Student: The target is the probable transcription termination protein NusA from Thermoprotei, and the binder is an antibody Fv.

Target: MPEIKLTPEGMRFLSLFQDFTKVTARDCIIDEEGNRIVFLVDPSDMGLAIGKNGANVKRLRKVLNREVEVVAYSNSLEDMVKNLMMPARVRSIRLVQTDSKKTLYITVAGEDKGLAIGKNGKNVSRAKLILKRYMDVDSVVIV

Starting design: VH: QVQLVQSGAEVKKPGASVKVSCKASGYTFTSFVIHWVRQAPGQGLEWMGYIRPSRGTAKYNEKFRGKATMTSDTSASTAYMELSSLRSDDTAVYYCARELDPGLDYAYWGQGTTVTVSS VL: DIVMTQSPSTLSASVGDRVTITCKASQDVVFVLAWYQQKPGKAPKLLISDATNLESGVPSRFSGSGSGTEFTLTISSLQPDDFATYFCQQLFSLPFTFGQGTKLEIK

Predicted complex (target, then binder):
Amino acid sequence: MPEIKLTPEGMRFLSLFQDFTKVTARDCIIDEEGNRIVFLVDPSDMGLAIGKNGANVKRLRKVLNREVEVVAYSNSLEDMVKNLMMPARVRSIRLVQTDSKKTLYITVAGEDKGLAIGKNGKNVSRAKLILKRYMDVDSVVIV
Amino acid sequence: QVQLVQSGAEVKKPGASVKVSCKASGYTFTSFVIHWVRQAPGQGLEWMGYIRPSRGTAKYNEKFRGKATMTSDTSASTAYMELSSLRSDDTAVYYCARELDPGLDYAYWGQGTTVTVSS
Amino acid sequence: DIVMTQSPSTLSASVGDRVTITCKASQDVVFVLAWYQQKPGKAPKLLISDATNLESGVPSRFSGSGSGTEFTLTISSLQPDDFATYFCQQLFSLPFTFGQGTKLEIK
């Protein structure tokens, strides 16, 4: 796994997240293009992190004045992909490496392709950012 | 109904310790943190810290680090706060409180436990 | 630590009066502030969350306003049941500090 380094801005967001949710996130991904911050938490922390009816996430969105998302972290590529694609159902994954490029093919249930891609491709773009950071994946293709 | 019921009043001598309990009912105990708040006689409220039952981890106001130890027993749905090396200025009412929803304000309070430290 | 300062410390008022209590934060807490009512010998009761959100079962004569560093609790027409001590609390940053309290007494 590549070493993950946090910026001063990222550390500030992690501190705010902990104060609001009482959850220590593993990481945050600042997606400037998508105008969002993505927090990675242990699966067992998801309920507390989001709060009842999303109350914690709603407060964070107001405080940070941008979209906030919470994703369950896994060391396993397959489990991480499943977490990133929710609620789309992942059937399989296939990692293909050419000379200098890793491409991940994610097969989802046929009716779930729109969910996996997300509006304007925002969900697959999120997956690419996170999988590049943790798994050194250069491209993501929804099948 | 959500309910927090605390242990009864305690009278202690300086140097002793005390363990206050907060028994929760009416909700899933591991889904919420429990905060501890003290109120010295005639004084305001002071946040001491919280315990997260699902992980058994606590966060402390640094003022109380080393004085207070916050724990929980998930099988008994009970949070505990132990105060060590008691001094007369530890005399106070100690409250447990639960958030309305995770990350929101304290809607549910225990009745308070009076701890009196006198020689 | 973020210091929360309430004013006044004591307020004398009559039934039917409009009263206001101010809470000032030493640092920006955005809107993450609660108001509590406490009667002698009782635990505090939550009135207002996130500066302005009235809790279920709290009379509509109570309201909260403000953001950033200055917040106000208002009782539009004081009732006998409202004589109590009021506390603000910031929940923005650890430690989650309270104001020193405002005692509202009958004139």

How does the antibody sit on the target?

Tutor: All structures and binding effects here are computed, not measured, and may be mistaken. Numbering runs sequentially along each chain. The site is mostly helical, with some loops. Heavy Val33 and Tyr50 lie against target Lys22, which forms a salt bridge with heavy Glu99. Heavy Arg52 and Arg55 face an acidic patch around target Asp45, while CDR-H3 reaches target Leu48, Lys52 and Arg59. The light chain covers hydrophobic target residues Leu16, Phe20 and Val63, and also meets target Asp19.

Student: Does heavy proline 102 to tryptophan disrupt association with the target?

Tutor: No, association is predicted to improve, and this mutant becomes the incumbent. In CDR-H3, the proline rests on target Leu48 and Gly51. Tryptophan instead lies against target Lys52, Asn53 and Ala55, with a backbone hydrogen bond to target Arg59. Its broad ring plausibly covers this surface better, and removing proline may also free the loop to settle differently.

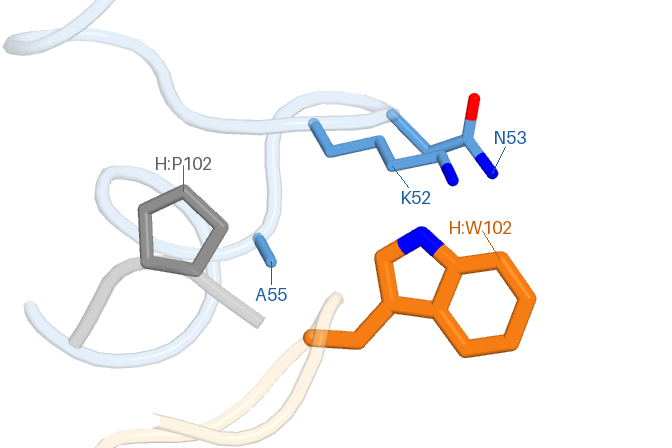
Heavy proline 102 (gray, overlaid on the new pose) to tryptophan (orange), with target Lys52, Asn53 and Ala55 (blue). Dashes in these pictures mark polar contacts in a single prediction; only those that persist from model to model count as bonds in the text.

Student: How would binding shift with light phenylalanine 31 to histidine?

Tutor: It is predicted to weaken sharply. In the incumbent, this CDR-L1 ring contacts target Arg59, Lys62 and Val63. The mutant cannot be placed reliably, so its contacts are unknown. Valine and the hydrocarbon stems of arginine and lysine probably suit phenyl better than a smaller, polar ring.

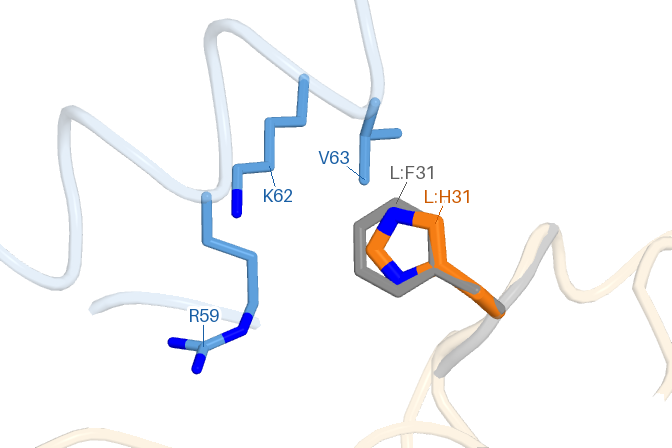
Light phenylalanine 31 to histidine, overlaid on the earlier pose, with target Arg59, Lys62 and Val63.

Student: Should heavy aspartate 101 to glutamate go into affinity maturation?

Tutor: No; it seems to undermine the modelled binding. Either CDR-H3 residue lies against target Lys52 and forms a salt bridge with it, so the contacts don't explain the loss. The longer side chain may simply give up more freedom to make the same pairing.

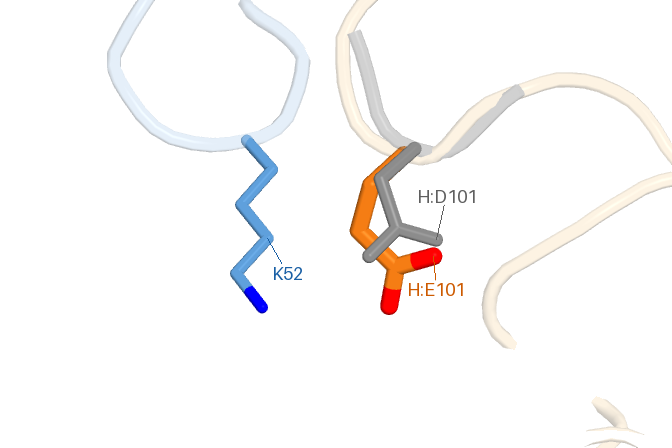
Heavy aspartate 101 to glutamate, beside target Lys52.

Student: Is heavy tyrosine 50 to alanine an upgrade or a downgrade?

Tutor: A large predicted downgrade. The tyrosine, in CDR-H2, presses against target Lys22, and with alanine no dependable binding arrangement emerges. A methyl group presumably leaves much of the space beside that lysine empty.

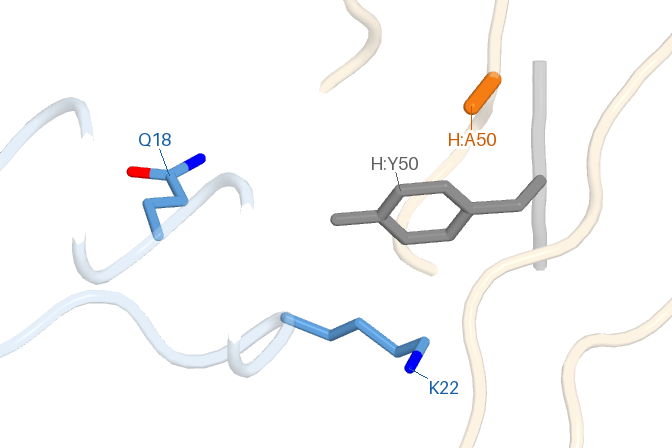
Heavy tyrosine 50 to alanine, with target Gln18 and Lys22.

Student: With heavy tyrosine 50 to phenylalanine, would the antibody lose grip?

Tutor: Yes, its grip is expected to loosen greatly, and again its placement is uncertain. Phenylalanine keeps the ring that meets target Lys22 and lacks only the hydroxyl. That suggests the polar group matters, although the tyrosine shows no hydrogen bond to the target that would explain why.

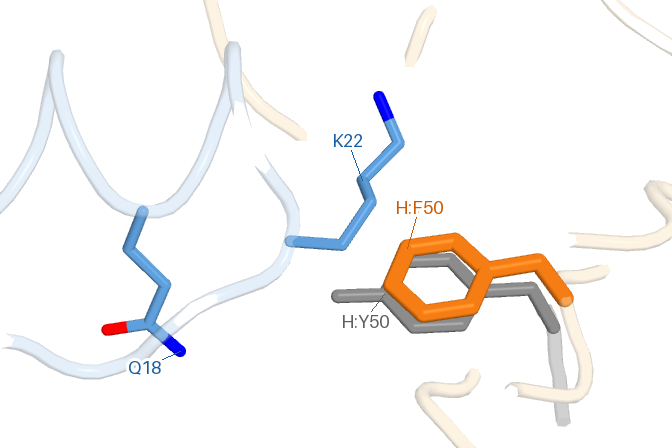
Heavy tyrosine 50 to phenylalanine, with target Gln18 and Lys22.

Student: What is the verdict on light serine 93 to phenylalanine: tighter, looser or the same?

Tutor: Much looser, by prediction. This CDR-L3 serine only grazes target Asp19, and the mutant yields no trustworthy complex. A bulky hydrophobic ring might crowd the aspartate or distort the loop. A position with little contact does not necessarily have room to spare.

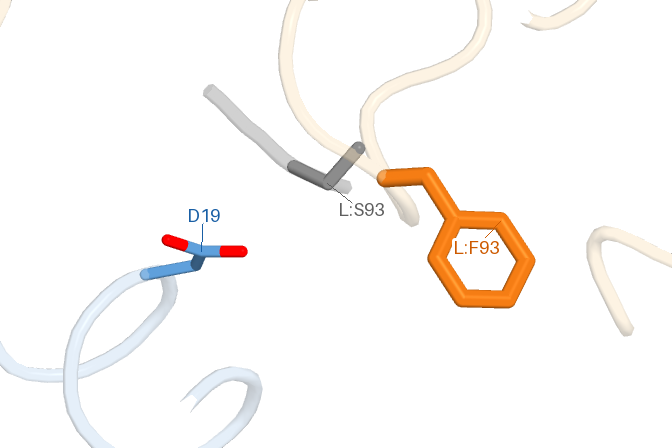
Light serine 93 to phenylalanine, near target Asp19.

Student: Does light phenylalanine 92 to leucine disrupt association?

Tutor: Yes, computed association weakens. Leucine still reaches target Leu16 and Phe20 from CDR-L3, but the backbone hydrogen bond from heavy Trp102 to target Arg59 disappears. The larger, flat ring may fill this hydrophobic patch in a way that also helps position the heavy chain.

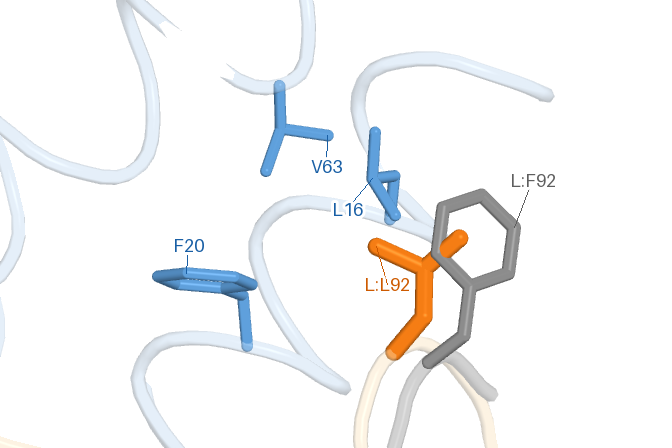
Light phenylalanine 92 to leucine, with target Leu16, Phe20 and Val63.

Student: How would binding shift if the antibody took on light valine 30 to histidine?

Tutor: It is predicted to strengthen, so light His30 joins heavy Trp102 in the incumbent. Valine in this CDR-L1 position scarcely reaches target Val63, whereas histidine settles against it. The likely benefit is extra reach, which turns a glancing touch into real packing.

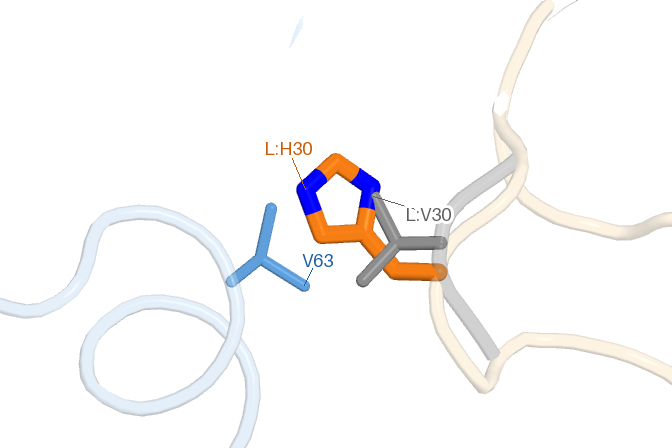
Light valine 30 to histidine, beside target Val63.

Student: Does heavy arginine 52 to threonine belong in the maturation round?

Tutor: No; it severely undermines predicted binding. The CDR-H2 arginine forms a salt bridge with target Asp45 and lies along target Leu48. Short, neutral threonine loses the bridge and only brushes the leucine. Heavy Arg55 also loses its hydrogen bond to target Ser44, so heavy Arg52 may steady its neighbour as well as supplying charge and length.

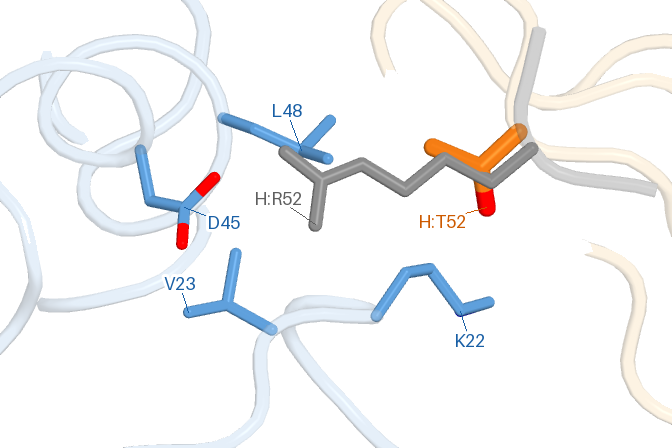
Heavy arginine 52 to threonine, with target Lys22, Val23, Asp45 and Leu48.

Student: Is light leucine 94 to serine an upgrade or a downgrade?

Tutor: A predicted upgrade, and the substitution is carried into the incumbent. The CDR-L3 leucine puts a greasy side chain against target Asp19 while making a backbone hydrogen bond to it. Serine keeps that bond and adds hydrogen bonding through its hydroxyl. Elsewhere, heavy Lys59 gains a salt bridge to the same aspartate, while light Asp50 loses its bridge to target Arg59. Giving the target's carboxylate polar partners apparently outweighs that loss.

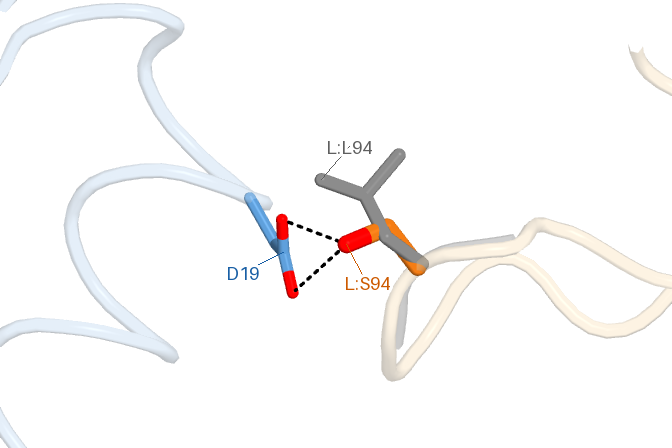
Light leucine 94 to serine, beside target Asp19.

Student: Would the heavy tyrosine 50 to histidine mutant lose grip?

Tutor: No, its modelled grip stays about the same, and the incumbent keeps tyrosine. Histidine rests against target Lys22 just as tyrosine does. Unlike alanine or phenylalanine, it offers both a ring and a polar group, which may be the combination this position needs.

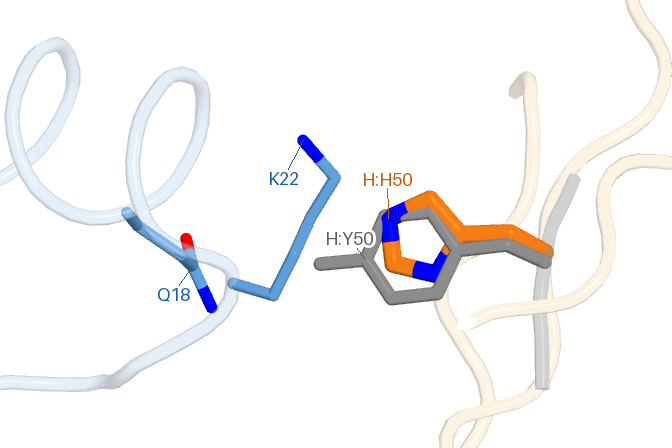
Heavy tyrosine 50 to histidine, with target Gln18 and Lys22.

Student: Give a verdict on heavy arginine 55 to lysine: tighter, looser or the same?

Tutor: About the same in the predictions, so arginine stays. Lysine preserves this CDR-H2 position's salt bridges to target Asp42 and Asp45 and its hydrogen bond to target Ser44. A positive charge on a long, flexible side chain seems sufficient.

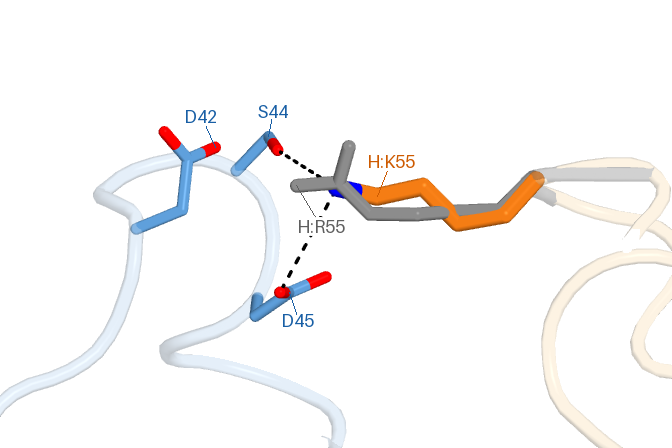
Heavy arginine 55 to lysine, with target Asp42, Ser44 and Asp45.

Student: Does heavy tyrosine 50 to tryptophan disrupt association?

Tutor: No, predicted association is essentially unaffected, and the incumbent stands. Tryptophan maintains the contact with target Lys22. Like tyrosine and histidine, it is aromatic and can donate a hydrogen bond, which seems to matter more than ring size. That remains an inference, especially as the alanine and phenylalanine mutants come from an earlier incumbent.

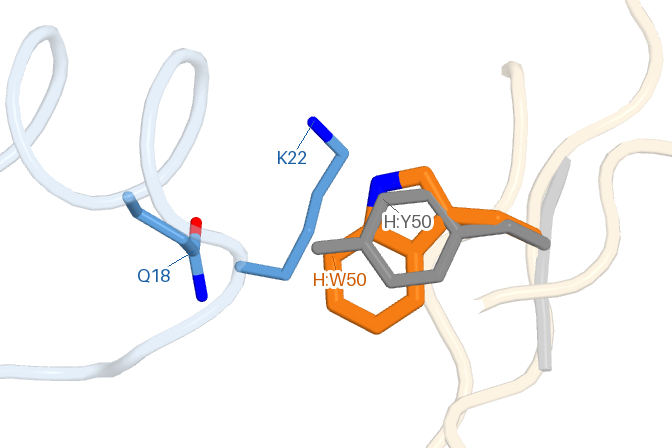
Heavy tyrosine 50 to tryptophan, with target Gln18 and Lys22.

Student: How would binding shift with heavy tryptophan 102 to histidine?

Tutor: It is not expected to shift much, so tryptophan remains. Both rings lie against target Lys52 and Asn53, and the backbone hydrogen bond to target Arg59 persists. The advantage over proline therefore probably doesn't require tryptophan's full bulk. It could come from having a ring, a freer backbone, or both.

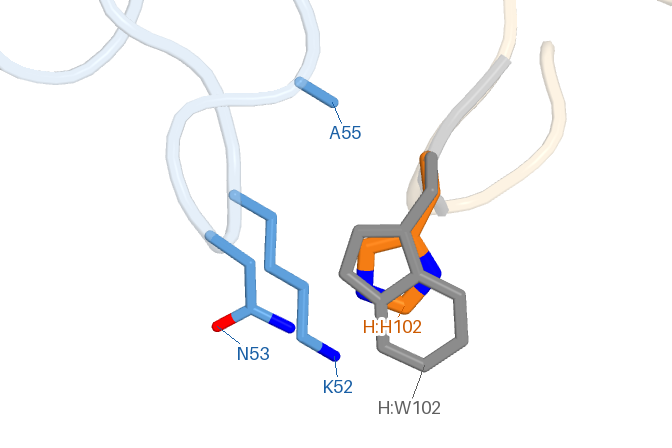
Heavy tryptophan 102 to histidine, with target Lys52, Asn53 and Ala55.

Student: Should light histidine 30 to phenylalanine go into the maturation round?

Tutor: It is optional; computed binding seems unaffected, and the incumbent retains histidine. Phenylalanine also sits against target Val63, although light Phe92 loses its own contact there. This fits the idea that reach matters more at this position than histidine's polarity.

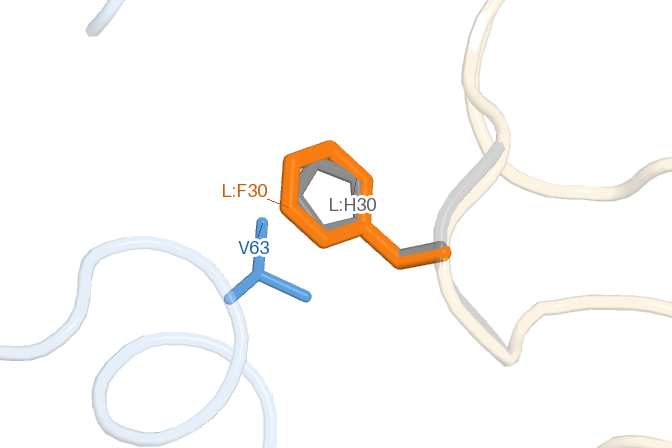
Light histidine 30 to phenylalanine, beside target Val63.

Student: Which design ranks best overall?

Tutor: The one combining heavy proline 102 to tryptophan, light valine 30 to histidine and light leucine 94 to serine. It is predicted to bind far better than the starting design, and its interface is modelled with confidence.

Final design: VH: QVQLVQSGAEVKKPGASVKVSCKASGYTFTSFVIHWVRQAPGQGLEWMGYIRPSRGTAKYNEKFRGKATMTSDTSASTAYMELSSLRSDDTAVYYCARELDWGLDYAYWGQGTTVTVSS VL: DIVMTQSPSTLSASVGDRVTITCKASQDVHFVLAWYQQKPGKAPKLLISDATNLESGVPSRFSGSGSGTEFTLTISSLQPDDFATYFCQQLFSSPFTFGQGTKLEIK

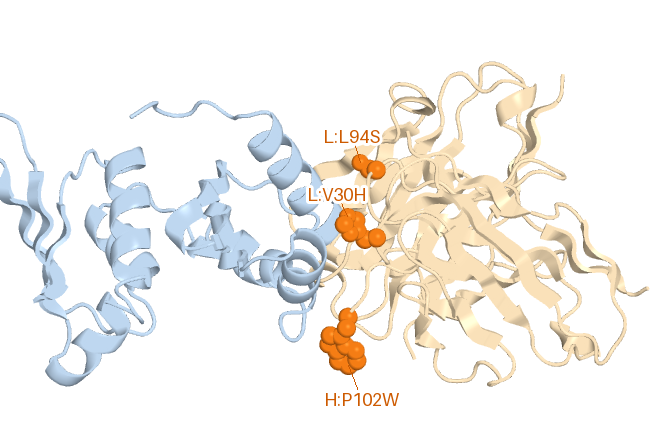
The whole final complex, with the target pale blue, the binder pale orange and the side chains that differ from the start as orange spheres.

Student: So what does this target want from a binder?

Tutor: The predictions favor matched charges beside a hydrophobic patch covered by rings. On the heavy chain, that means Arg52 facing target Asp45, and arginine or lysine at 55 facing target Asp42 and Asp45. Target Lys22 is best served by heavy Glu99 together with a ring bearing a polar group at heavy 50. Target Lys52 suits the short heavy Asp101, with tryptophan or histidine at heavy 102.

On the light chain, they favor Phe31 against target Arg59, Lys62 and Val63, and Phe92 over target Leu16 and Phe20, with histidine or phenylalanine at 30 to reach target Val63. Target Asp19 prefers polar company from light Ser94 and heavy Lys59.

They argue most strongly against alanine or phenylalanine at heavy 50, threonine at heavy 52, histidine at light 31 and a bulky ring at light 93. Glutamate at heavy 101 and leucine at light 92 are also best avoided: even a conservative substitution that keeps its local contacts can lower predicted binding.